# Editing a minibinder against a DUF3221 domain-containing protein

The target is a DUF3221 domain-containing protein from Chryseomicrobium aureum.

Target sequence: MKMQWLYILVVIFFLAGCQQSTQGNDEMDYLTYEGTIAAVEDGRFLVVNGASEDDIETLEPLEIVLKHNKGVWFTYEALDELSTGMTVRVMHEGSEDSLPGYGEAVEVEVLQDVD

Starting binder sequence: GLSLEEQAEALFQAIRARQAEMDEFDRQAAEQEEREREELGPGASRRRQKELKQEQKQRRRERYRMRRQKMGGLTAQYLQVQRQIRQQRAQQQQ

All structures and binding outcomes here are computed rather than measured, with each design judged by how a model scores its interface.

## Contacts with the target's strands and loops

Trial 1 changes D to Y at position 23, in the binder's first helix, and is predicted to diminish binding sharply. In the starting design, D23 forms a salt bridge with R44 on a target strand. Tyrosine is larger and uncharged, so it cannot reproduce that pairing, and the variant has no reliably predicted pose. Either the lost charge or the added bulk could be responsible. The starting design remains the working design.

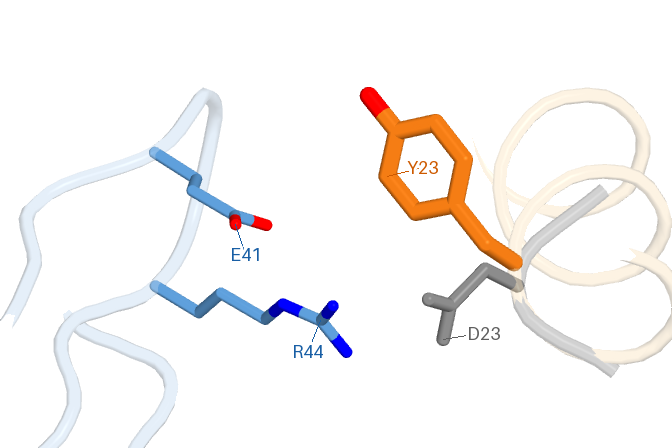
The D to Y edit at position 23, with the variant laid onto the earlier design's pose, showing the old side chain in gray, the new one in orange and target E41 and R44 in blue. Here and below, any dashes link polar atoms that lie close in one sampled model; the text goes by what most predictions agree on, which may be fewer bonds.

Trial 2 changes Y to K at position 64, in the second helix, and the variant ranks far worse. Binder Y64 lies against target E96 in a loop and Y102 and G103 in a strand. With lysine, the binder docks differently, and K64 rests against target E60 instead. A flat ring can cover the surface left open by a glycine, which has no side chain, and a thin, flexible lysine is probably a poor substitute. Y64 is retained.

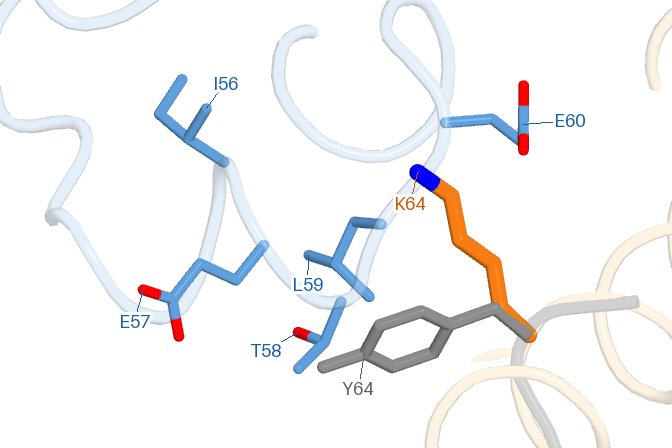
The Y to K edit at position 64 near target I56, E57, T58, L59 and E60, with the old binder laid onto the new pose.

In trial 3, Y to R at position 64 is far inferior by the score. The model cannot place this variant with confidence, so no new contacts can be assigned. Arginine has a planar tip and could in principle pair with target E96, yet it does not stand in for tyrosine. Together with the lysine result, this suggests that the patch calls for aromatic packing more than positive charge. The edit is dropped.

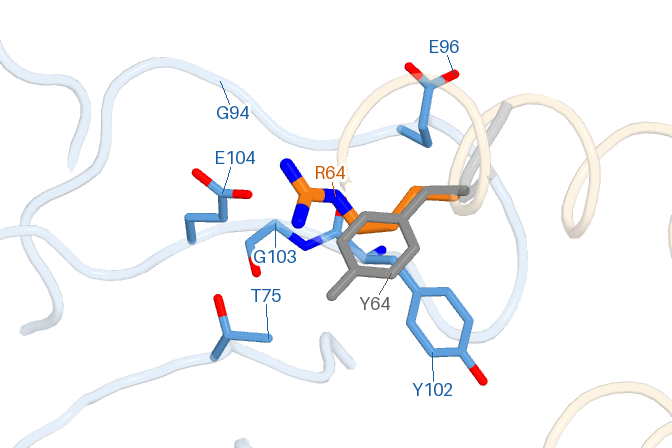
The Y to R edit at position 64 near target T75, G94, E96, Y102, G103 and E104, with the variant laid onto the earlier design's pose.

Trial 4, R to F at position 68, brings a large drop in predicted binding. Binder R68, about one helical turn beyond Y64, donates a hydrogen bond to the backbone of target D97 and lies against S98. The phenylalanine side chain has no such donor, and no dependable pose emerges for the variant. This polar loop appears to suit a side chain that can bond to its backbone, so the working design keeps R68.

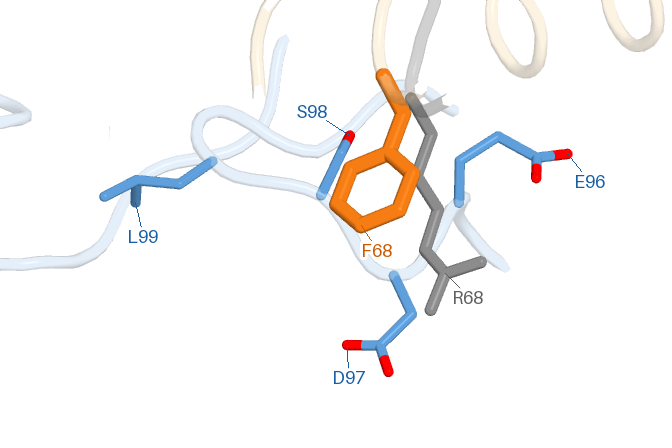
The R to F edit at position 68, shown with target E96, D97, S98 and L99.

## Positions 51 and 52 of the second helix

Trial 5 changes E to R at position 51 and ranks about level with the working design. Neither side chain makes a persistent contact with the target. Although the target's binding surface is rich in acidic residues, reversing a binder charge here brings no evident benefit, presumably because it has no partner. The edit is not adopted.

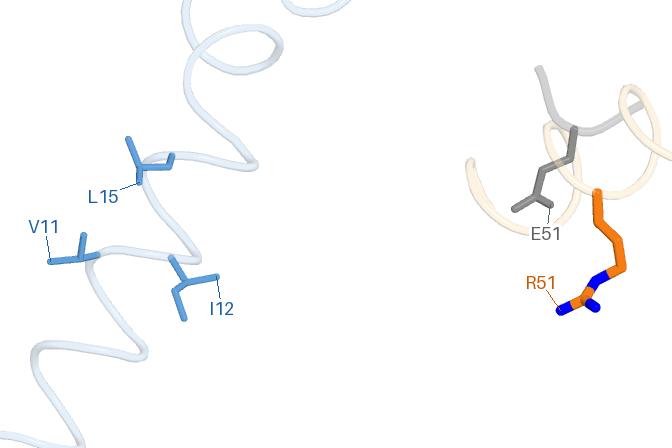
The E to R edit at position 51, shown with target V11, I12 and L15.

In trial 6, L to E at position 52 leaves predicted binding essentially unchanged. Like its neighbor, this binder residue has no lasting hold on the target before or after the edit. That probably explains why a hydrophobic side chain can give way to a charged one with so little effect. The working design is still the starting sequence.

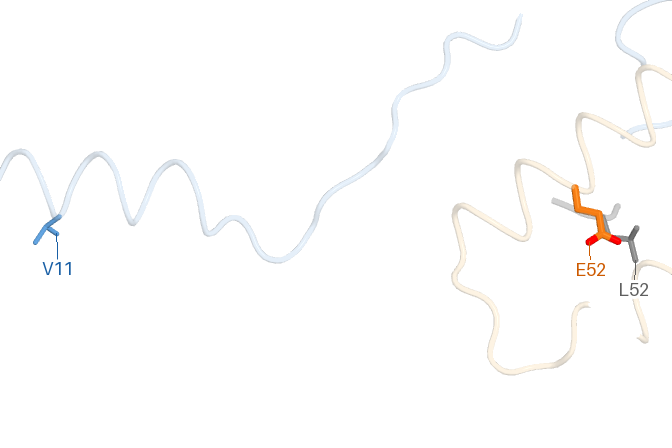
The L to E edit at position 52, shown with target V11.

## Aromatic contacts and the surroundings of target E60

Trial 7 changes F to Y at position 12, in the first helix, and is predicted to boost binding. Binder F12 sits against L62, E63 and L66 on a target helix. Tyrosine preserves all of this packing, and its hydroxyl adds a hydrogen bond to target E60 in the adjoining loop. The gain may come from that bond, which engages a polar neighbor without giving up the ring's contact with the leucines. Y12 enters the working design.

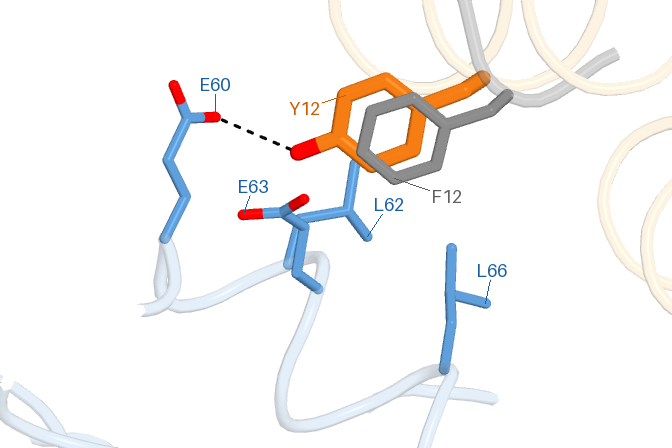
The F to Y edit at position 12, shown with target E60, L62, E63 and L66.

Trial 8 changes Y to W at position 64, and the result is superior by the score. Tryptophan keeps the contacts with target E96, Y102 and G103 and extends them to T75 and E104, both on strands. Its fused rings offer a broader flat face, which plausibly covers more of this surface. That reading also fits the heavy losses with lysine and arginine, neither of which has an aromatic ring. The working design now carries Y12 and W64.

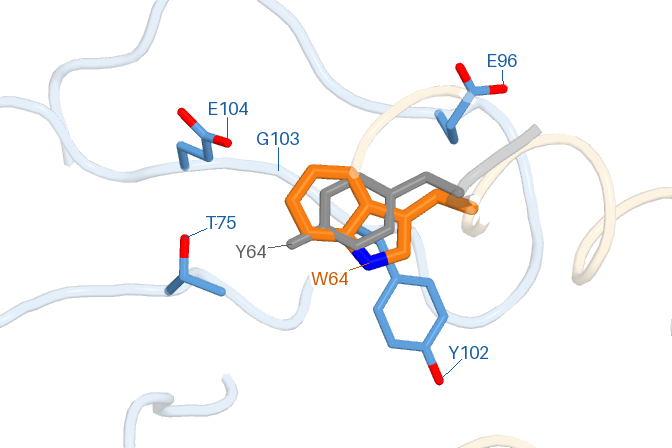
The Y to W edit at position 64, shown with target T75, E96, Y102, G103 and E104.

In trial 9, R to M at position 16 ranks worse. In the working design, R16 on the first helix forms a salt bridge with target E60 and also rests against L62. Methionine maintains the L62 contact but has no charge to offer E60. The hydrogen bond from binder Y12 to target E60 also disappears, as does the salt bridge between binder R61 and target E93. Packing alone seems insufficient at position 16, although these accompanying changes complicate the explanation. R16 stays.

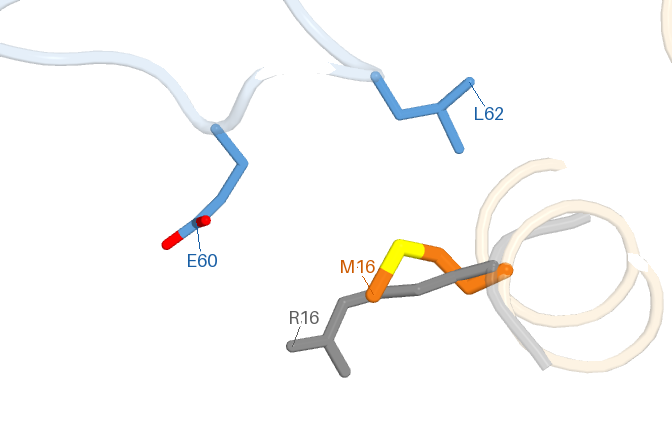
The R to M edit at position 16, shown with target E60 and L62.

Trial 10 changes Y back to F at position 12, and the score shows no appreciable difference. The ring still lies against target L62, E63 and L66, while the hydrogen bond to E60 is gone. This qualifies the reading of trial 7, since the hydroxyl that helped alongside binder Y64 appears dispensable alongside W64. The local contacts do not explain the discrepancy. With no advantage from the reversal, the working design keeps Y12.

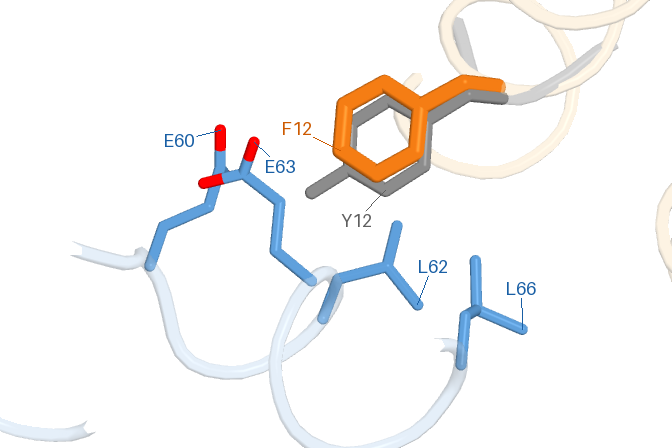
The Y to F edit at position 12 near target E60, L62, E63 and L66, with the old binder laid onto the new pose.

## Contacts with the target's glutamates

Trial 11, K to F at position 57, is predicted to diminish binding. Binder K57, in the second helix, forms a salt bridge with target E93 and lies against E104. Phenylalanine loses the bridge and only grazes E104. Binder R61 also loses its bridge to E93, and binder R68 no longer rests against target D97, as it does in the working design. A hydrophobic ring is probably a poor match for these acidic neighbors, and the edit is discarded.

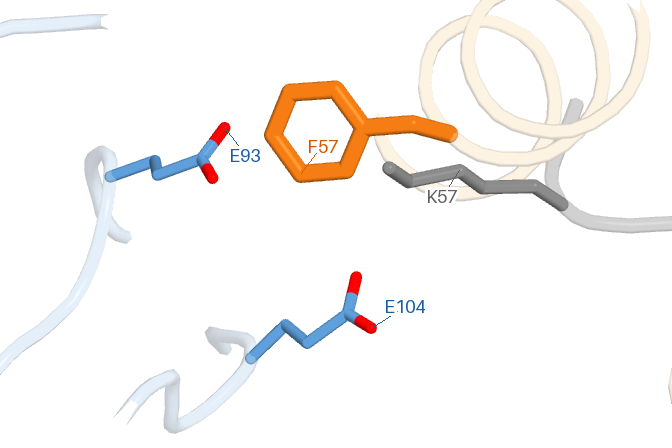
The K to F edit at position 57, shown with target E93 and E104.

With trial 12, K to E at position 57, the design is again inferior by the score. The new glutamate makes no sustained contact with the target, and the bridge from binder R61 to target E93 is again absent. Repulsion from target E93 and E104 may contribute. However, neutral and acidic replacements both rank worse, so the simpler inference is that losing the positive charge is the shared cost. K57 is retained.

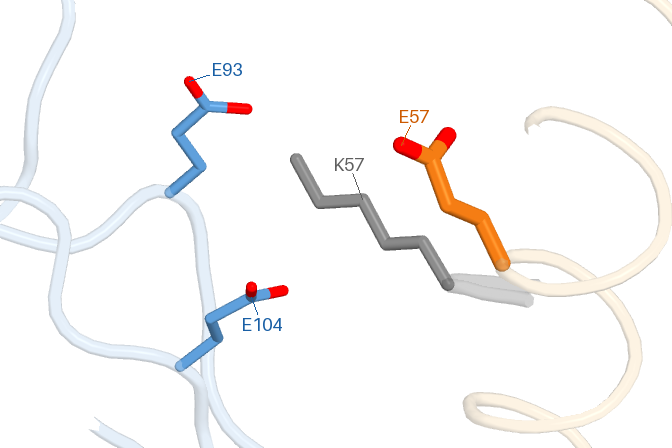
The K to E edit at position 57, shown with target E93 and E104.

Trial 13 changes R to E at position 60 of the binder and ranks far worse. The arginine forms a salt bridge with target E104, whereas the glutamate makes only a glancing contact with target T75. Binder K57 shifts its own bridge from target E93 to E104, which does not make up the loss. Replacing an attractive charge pair with like charges is the likely cause, perhaps compounded by that rearrangement. The working design keeps R60.

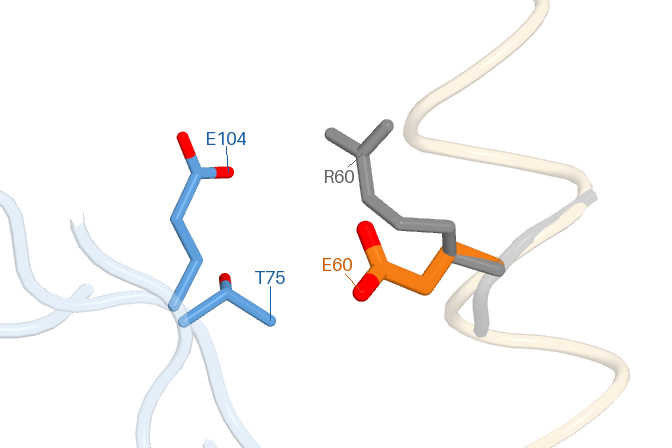
The R to E edit at binder position 60, shown with target T75 and E104.

In trial 14, R to K at position 16 has little effect on predicted binding. Lysine preserves both the salt bridge with target E60 and the contact with L62. The bridge between binder R61 and target E93 is lost here too, without a clear penalty, so its loss is unlikely to account alone for the methionine result in trial 9. The comparison points to positive charge as the useful feature at position 16. Since lysine offers no gain, R16 remains.

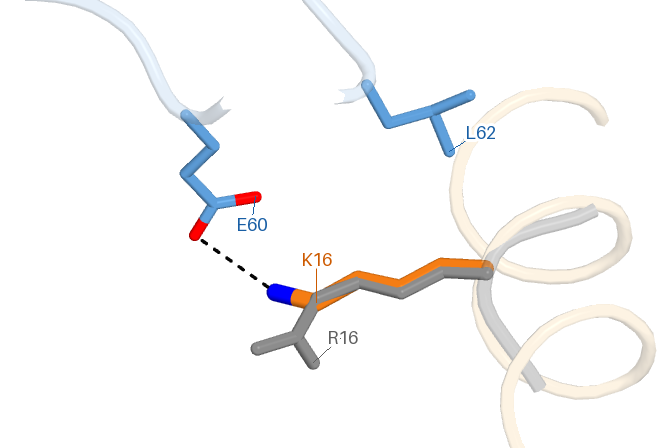
The R to K edit at position 16, shown with target E60 and L62.

## Packing along the second helix

Trial 15 changes Y to V at position 78, and predicted binding falls steeply. Binder Y78 rests against target L66, the same leucine that binder Y12 contacts from the first helix. The valine variant cannot be docked with confidence. Valine is hydrophobic but short and branched, so it may not reach L66, and it is also less favorable in a helix. The trial does not separate these possibilities, and Y78 is kept.

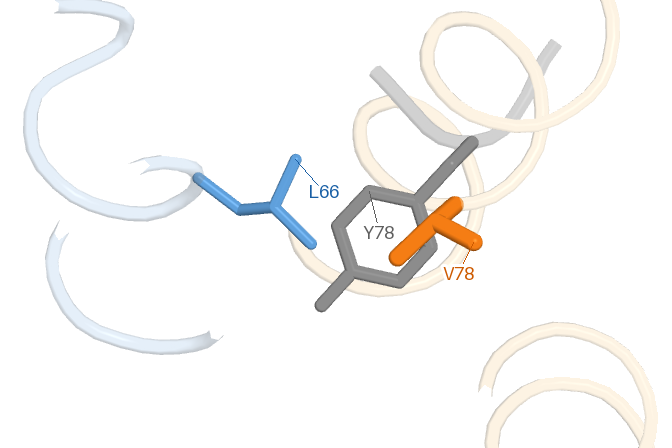
The Y to V edit at position 78, shown with target L66.

Trial 16, W to K at position 64, is far inferior by the score. Tryptophan's contacts with target T75, E96, Y102, G103 and E104 give way to a different binding pose, in which K64 lies against target T58. Lysine thus displaces the modelled binder here as it does in the starting design, supporting the inference that a ring at this position helps fix the binder's orientation. W64 is retained.

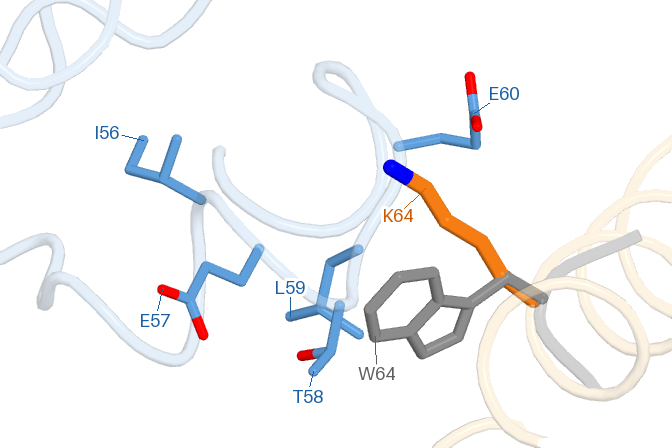
The W to K edit at position 64 near target I56, E57, T58, L59 and E60, with the old binder laid onto the new pose.

## What the target wants from a binder

The best design overall is the one from trial 8, which combines F to Y at position 12 with Y to W at position 64. It ranks far better than the starting design, and its interface is predicted with confidence.

Final binder sequence: GLSLEEQAEALYQAIRARQAEMDEFDRQAAEQEEREREELGPGASRRRQKELKQEQKQRRRERWRMRRQKMGGLTAQYLQVQRQIRQQRAQQQQ

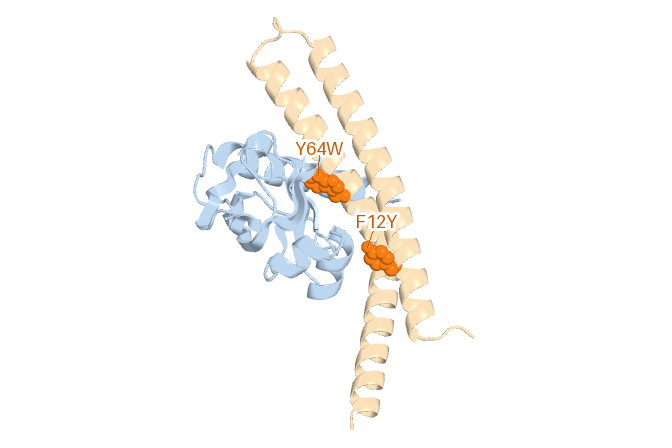
The whole final complex, with the target in pale blue, the binder in pale orange and the side chains that differ from the start as orange spheres.

The predictions favor aromatic side chains on two target patches. Over the surface around target Y102 and G103, binder position 64 does best with tryptophan, followed by tyrosine. Against the target helix bearing L62 and L66, they favor keeping tyrosine at binder position 78 and a ring at position 12, where tyrosine and phenylalanine rank about equally once W64 is present.

Around these patches, the predictions favor matched polar partners. On the binder, these are arginine or lysine at position 16 for target E60, lysine at 57 for E93, arginine at 60 for E104, aspartate at 23 for R44, and arginine at 68 for the backbone of D97. Binder I15, R61, R65 and R67 also contact the target, but their preferences are untested. Positions 51 and 52 tolerate the charge changes tried.

The predictions argue against flexible basic residues at position 64, a short side chain such as valine at 78, acidic residues at 57 or 60, and bulky or hydrophobic replacements that remove the polar contacts at 16, 23, 57 or 68.